# Fitting a minibinder to an acylphosphatase

The starting design is a helical minibinder of 89 residues that lies across a helical face of an acylphosphatase from an uncultured Roseobacter species.

Target sequence: MTCGAILTLTGQLSAESALPWIHHRGQLLNLAGWVRREDDQTIRMALAGPEPLIEAMEIACSLGPGDVLVDTITRARHTFDEKPDTFVML

Starting design: SRSENLVEELVEAVEKVLRIFEKAHREGEPLSEEEFKTILSIFRNLANVPPEVMKELLERLREIFGGKSIFAVFVFEEVENIYKRKLKQ

Here is the predicted structure of the unmutated complex.
């Protein structure tokens, strides 16, 4: 079953490697959607895919790349206007 | 030795993570709250493992997880990320 979710990461997230790290994992997990830096303390992503793969991304982000500190992750239900088929870094 | 026993215990823990993801995917079900917490606990415990032991763990996992599912690749890369983080400290 395909689910839609928004994950919002907060913390010390200014490292330029953070977005590519998340982007790689979204592609690896065959998720669709997007990831975007809101500011140095906030990264947001929208994910479409099977729930266990979204949960895998949530787990990876809880651990984070070594160059960042992720303080919190929040998750909210998300409905895509158009079903995405790729995972893009915005 | 004590180091070999630790590596064996860690391999078993990482294999448990893989089995949890694969079962959930096969069944089309979310992880239970307990399963989610178990996976996080296993990965977080790896953060306390010495780099030398982590290197050996990765070598063993490469042999075991070769050629494989989305989850095997994902789990290997998360263990590798934890190891790389230690090297930067």
């Amino acid at each position: 079953m395909t689910c839609g979710a928004i994950l919002t990461l907060t913390g010390q997230l200014s490292a330029e490697s953070a977005l590519p790290w998340i982007h790689h994992r979204g592609q690896l997990l065959n998720l669709a959607g997007w990831v975007r830096r809101e500011d140095d303390q906030t990264i947001r992503m929208a994910l479409a895919g099977p729930e266990p793969l979204i949960e895998a991304m949530e787990i990876a982000c809880s651990l984070g790349p070594g160059d960042v500190l992720v303080d919190t992750i929040t998750r909210a239900r998300h409905t895509f206007d158009e079903k995405p088929d790729t995972f893009v870094m915005l | 030795s004590r180091s070999e026993n630790l590596v064996e215990e860690l391999v078993e823990a990482v294999e448990k993570v893989l089995r949890i993801f694969e079962k959930a995917h096969r069944e089309g079900e979310p992880l239970s709250e307990e399963e989610f917490k178990t996976i996080l606990s296993i990965f977080r415990n790896l953060a306390n493992v010495p780099p030398e032991v982590m290197k050996e763990l990765l070598e063993r996992l490469r042999e075991i997880f070769g050629g494989k599912s989305i989850f095997a690749v994902f789990v290997f890369e998360e263990v590798e990320n934890i190891y790389k983080r230690k090297l930067k400290q």

The binder's F21, F36, I39, L40 and F43 gather around target I59. On binder helix 4, F74 sits among target L28, L29, A56 and A60, E78 forms a salt bridge with target R25, and R85 reaches the target's G64–G66 loop.

Structures and outcomes alike come from a prediction model, with nothing measured in an assay. Each candidate makes swaps in the binder and is compared with the incumbent, the best design so far.

## The target's glycine loop and acidic edge

What happens with A24I, N81M and R85I?

Result: This candidate is predicted to bind far worse. Binder I24 still meets target P52, but M81 and I85 lose hydrogen bonds to target W21 and the L63 and G64 backbone. Nonpolar contact may be a poor substitute there.

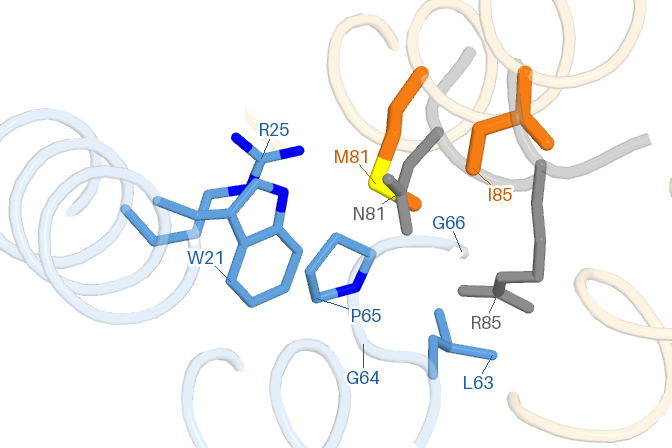
N81M and R85I near target W21 and L63–G66, with old side chains gray, new ones orange and target residues blue. Throughout, dashed lines are the polar contacts of just the one model drawn; the text goes by what most predictions agree on, which may be fewer bonds.

How do F36K, V75I and R85S fare?

Result: Predicted binding is better, and this becomes the incumbent. Binder K36 trades phenylalanine's contacts with target E58 and I59 for a salt bridge to E55, plausibly suiting this acidic edge. Binder I75 makes no lasting contact, and S85 loses arginine's backbone hydrogen bonds.

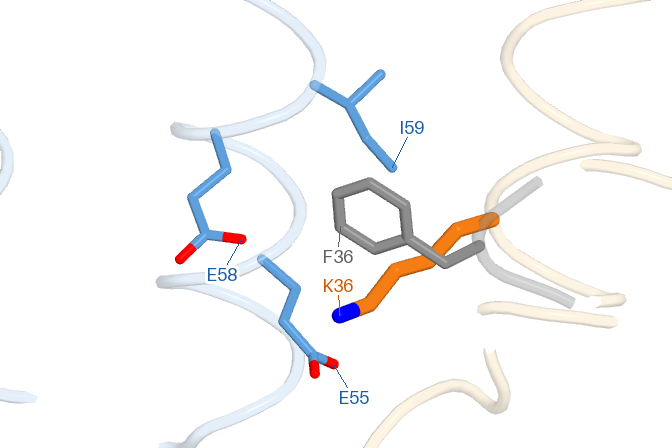
F36K beside target E55, E58 and I59.

## Around target P52, L53 and L28

What about F21W, F71L and S85K?

Result: The design is predicted to bind better, and all these swaps carry forward. Binder W21 keeps target A56 and I59 while its ring NH hydrogen-bonds to the P52 backbone. Binder L71 stays against target L53, now joined by binder H25, and K85 restores hydrogen bonds to the target's L63 and G64 backbone. Any of these could contribute.

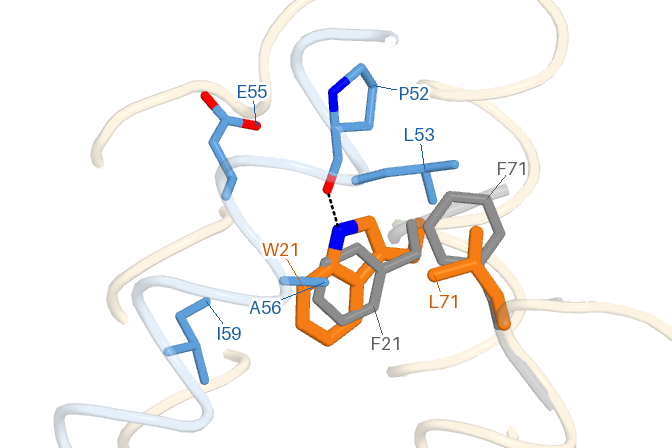
F21W and F71L near target P52, L53, A56 and I59.

Where do W21F, R60K and L71F lead?

Result: They are predicted to make binding worse, so the incumbent stays. The hydrogen bond to target P52 disappears, and binder H25 leaves target L53. Binder position 60 has no stable contact, suggesting that W21, L71 or both matter.

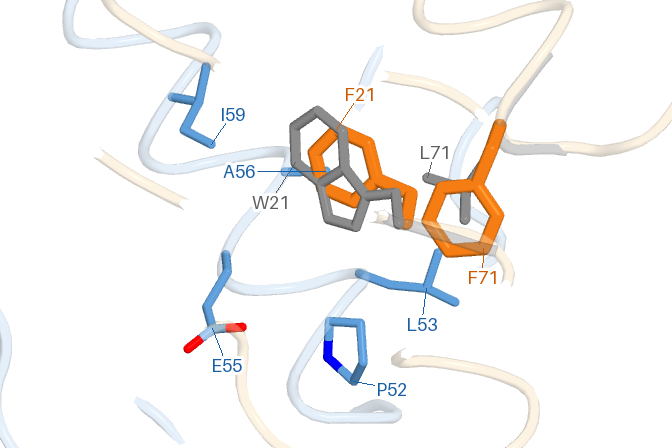
W21F and L71F near target P52, L53, A56 and I59.

What follows from V7A, L71F and V73D?

Result: Predicted binding is much worse. Binder A7 is outside the interface, and H25 again leaves target L53. Where valine rested on target L28, binder D73 only grazes it, probably because a charge suits that leucine poorly.

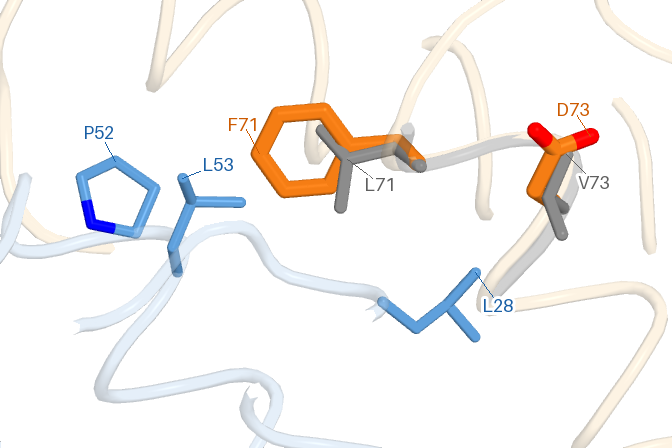
L71F and V73D with target L28, P52 and L53.

How about P30G, E52S and L71F?

Result: This one is predicted to bind worse. Binder P30 leaned on target E51, whereas flexible glycine only skims it; S52 makes no lasting contact. The recurring loss of binder H25 from target L53 makes L71F a suspect too.

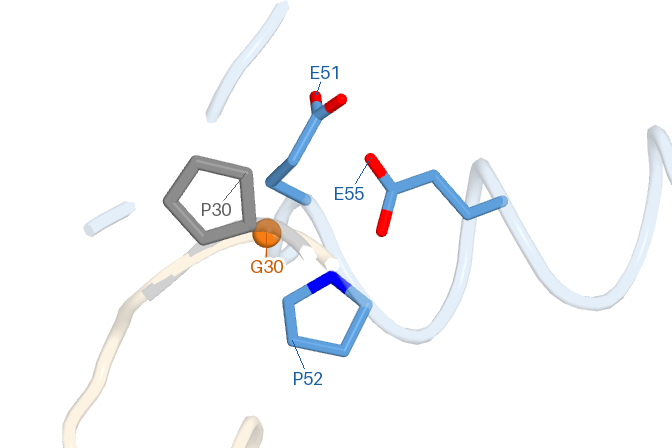
P30G beside target E51, P52 and E55.

## The hydrophobic centre and target R25

What do W21M, E29L and F74E do?

Result: The candidate is predicted to bind far worse. Binder E74 gains a salt bridge to target R25 but leaves A56 and A60, probably a poor trade on a nonpolar patch. Binder M21 loses target P52 and I59, while binder L29 remains marginal.

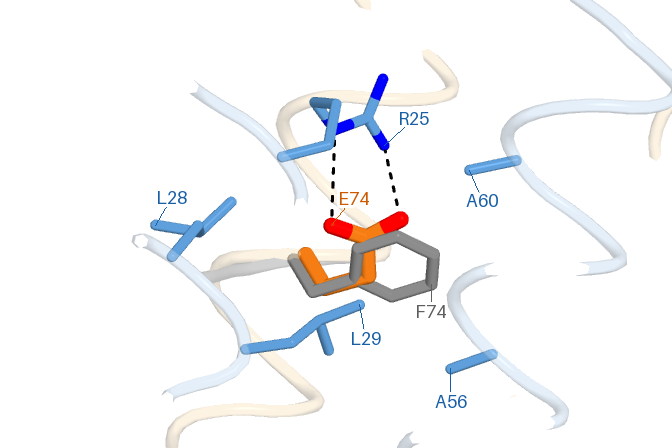
F74E among target R25, L28, L29, A56 and A60.

How does the incumbent respond to H25Y, F74N and E78Y?

Result: Binding is predicted to be much worse. Binder Y25 keeps histidine's partners, but small, polar N74 loses target A56 and A60, and neutral Y78 cannot form the salt bridge to target R25.

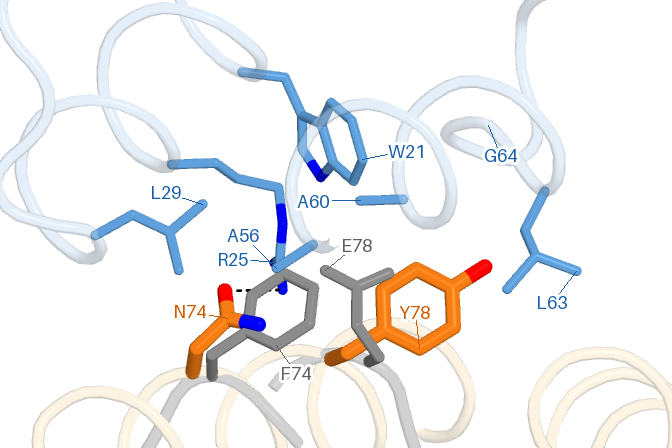
E78Y and F74N near target R25, L29, A60 and L63.

What comes of I70L, F74Y and E77W?

Result: Together they are predicted to bind far worse. Binder L70 loses target N30, and W77 loses the hydrogen bond to target H24. Binder Y74 leaves target A56 and A60, suggesting that even an added hydroxyl fits badly.

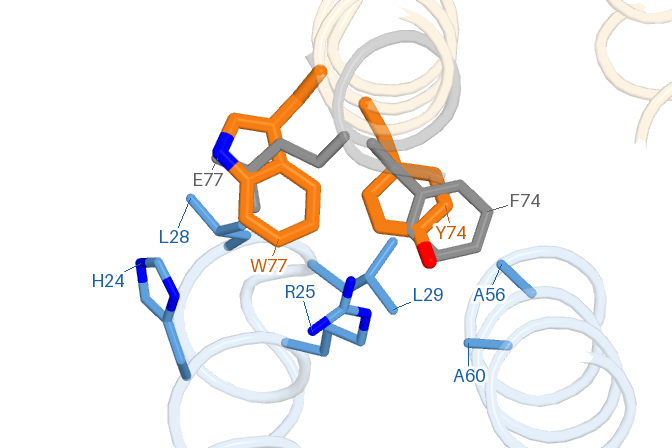
F74Y and E77W near target H24, L29, A56 and A60.

And F43Q, L71D and E78K?

Result: Predicted binding is far worse. The binder cannot be placed reliably, so contacts offer no explanation. Chemically, the swaps remove hydrophobic groups and reverse the charge that paired with target R25.

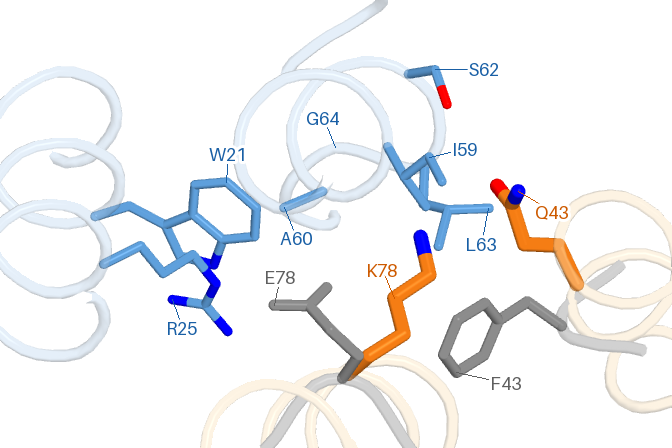
E78K and F43Q, laid onto the earlier design's pose, near target R25, I59 and L63.

What is the effect of L31E, F43L and E77L?

Result: This design is predicted to bind much worse, and its placement is uncertain. Leucine cannot reproduce binder E77's hydrogen bond to target H24, but the cause remains unresolved.

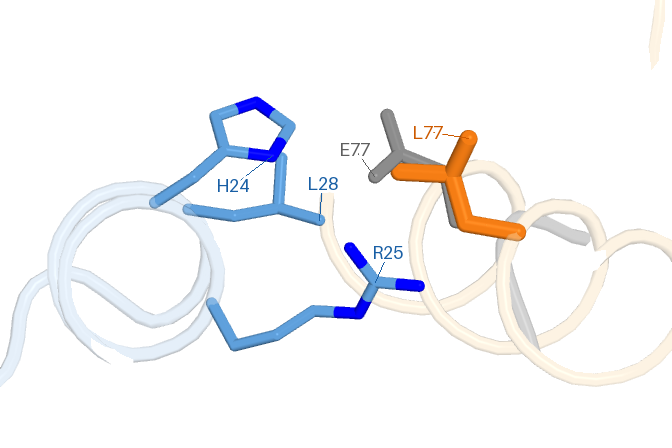
E77L with target H24, R25 and L28.

## The rim and its neighbours in the core

What happens with A24K, L31M and K36E?

Result: They are predicted to make binding far worse. The binder shifts, K24 loses target P52, and binder W21 loses its former partners. Binder E36 gives up the salt bridge to target E55, so charge reversal may contribute.

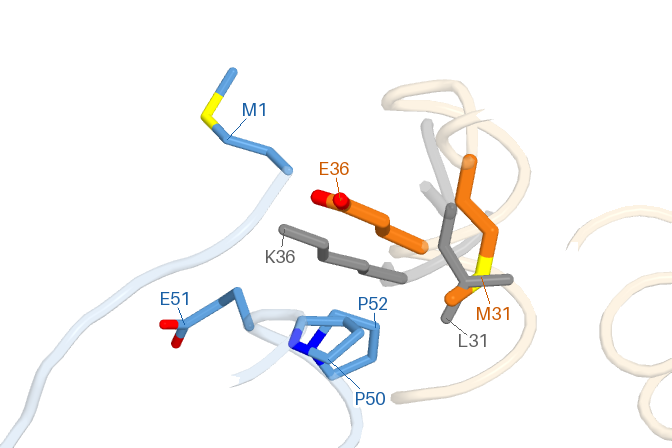
L31M and K36E near target P50, E51 and P52, with the old binder laid onto the new pose.

How do P30Y, F74W and K85Y fare?

Result: The candidate is predicted to bind much worse. Binder Y30 and W74 keep the same partners, while Y85 hydrogen-bonds to the backbone of target G66 instead of L63 and G64. Extra bulk may strain the fit, though the contacts do not settle it.

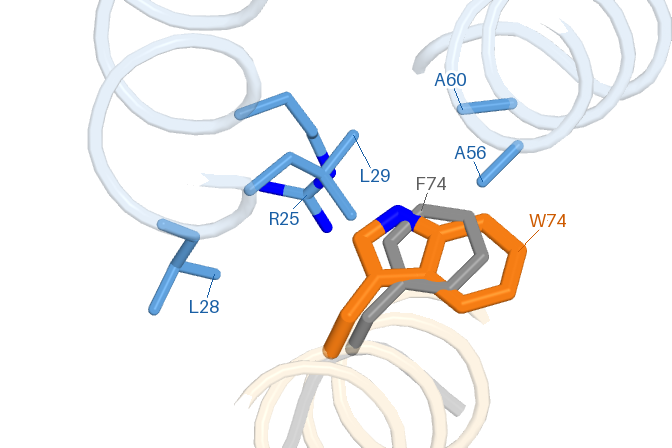
F74W among target L29, A56 and A60.

What about F43Y, R44Q and E78Y?

Result: Far worse binding is predicted. Binder Y43 retains target I59 and L63, and Q44 loses only glancing contacts. Binder Y78 touches more of the target but forfeits the salt bridge to its R25, and the hydrogen bond to target P52 also goes.

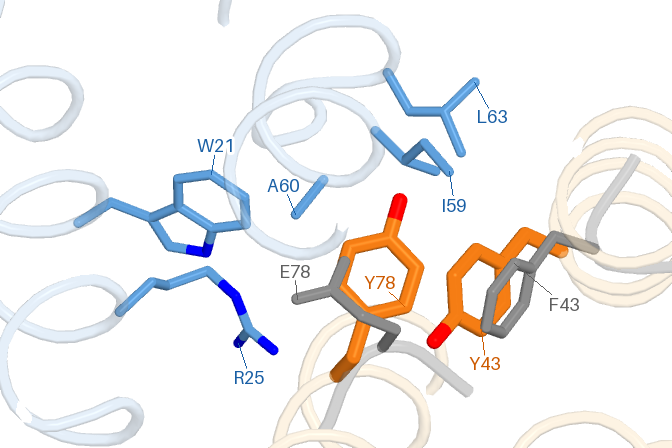
E78Y and F43Y near target W21, R25, I59 and L63.

Where do L31Y, K36R and E78L lead?

Result: This combination is predicted to bind far worse. Binder Y31 adds target I59, and R36 moves its salt bridge to target E58. Binder L78 cannot pair with target R25; binder E77 takes over, apparently without making up for the changes.

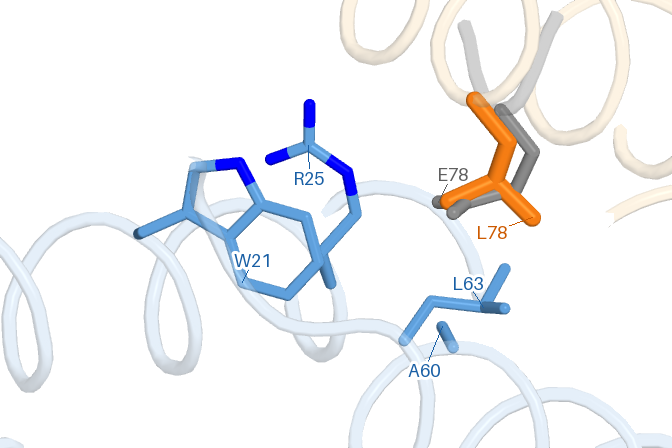
E78L beside target W21, R25, A60 and L63.

What do W21L, E29V and P30Y do?

Result: Predicted binding is much worse. Binder V29 and Y30 keep similar contacts, whereas L21 no longer holds target P52, A56 or I59. Losing tryptophan's reach is the likeliest explanation.

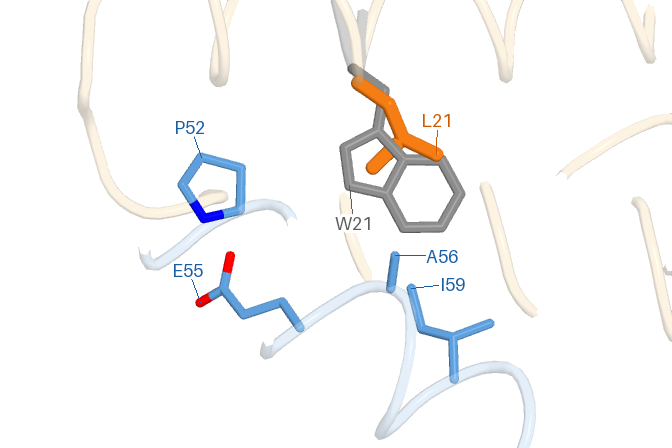
W21L near target P52, A56 and I59.

How about P30Y, K36D and K85V?

Result: The design is predicted to bind far worse. Binder Y30 still meets target E51, but D36 puts a negative charge near target E55, probably repelling it. Binder V85 loses lysine's hydrogen bonds to the target backbone.

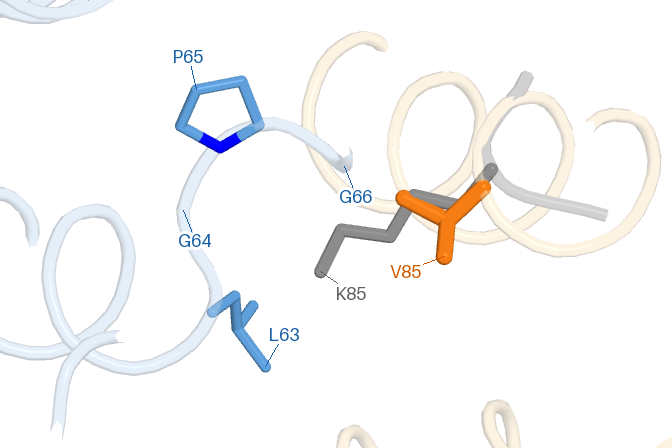
K85V beside target L63–G66.

## Between the target's helices

What follows from L31V, L40T and F74A?

Result: Binding is predicted to be much worse, with no dependable arrangement to inspect. Every swap shrinks a side chain, which could leave too little hydrophobic surface for the target's A56, I59 and A60.

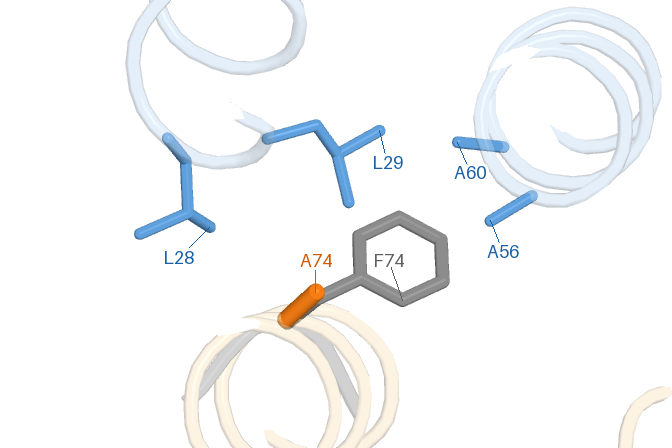
F74A with target L28, L29, A56 and A60.

What comes of I39M, V73A and F74L?

Result: This candidate is predicted to bind far worse. Binder M39 stays marginal, A73 only brushes target L28, and L74 misses target A60. The salt bridge to target E55 also disappears. Hydrophobic character without the matching shape seems insufficient.

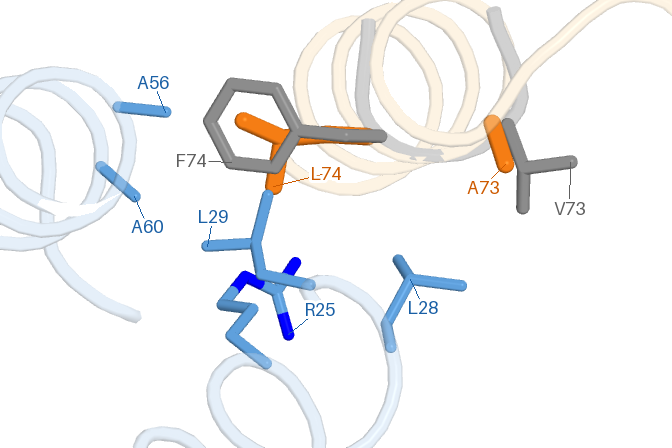
F74L and V73A near target L28, L29, A56 and A60.

## The whole interface

The best design comes from the third candidate and is predicted to bind better than the start, with a confidently modelled interface. It carries F21W, F36K, F71L, V75I and R85K.

Final design: SRSENLVEELVEAVEKVLRIWEKAHREGEPLSEEEKKTILSIFRNLANVPPEVMKELLERLREIFGGKSILAVFIFEEVENIYKKKLKQ

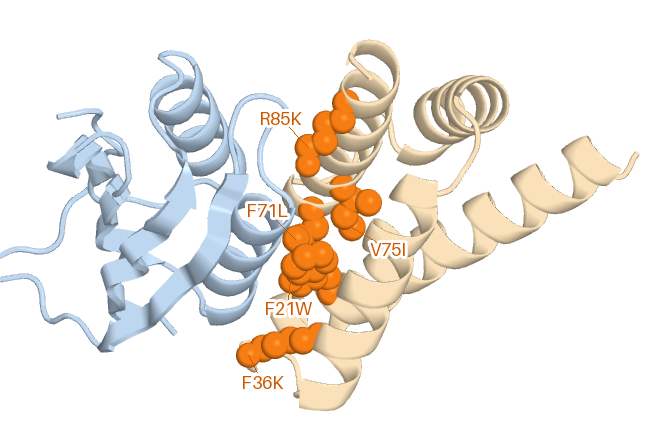
The final complex, with the target pale blue, the binder pale orange and side chains that differ from the start as orange spheres.

Because the swaps come in groups, individual preferences are inferences. At the centre, the predictions favor phenylalanine at binder position 74, over target L29, A56 and A60; every candidate replacing it is predicted to bind far worse. They also favor binder W21, which combines hydrophobic contact with a hydrogen bond to target P52. Binder F43, L71 and V73 supply nonpolar partners for target I59 and L63, L53, and L28 respectively.

Around that core, the predictions favor binder K36 opposite target E55, binder E78 opposite target R25, and hydrogen-bonding side chains at binder positions 77, 81 and 85. They argue against acids at binder position 36, removing the negative charge at 78, and shrinking, enlarging or adding polarity to the ring at 74.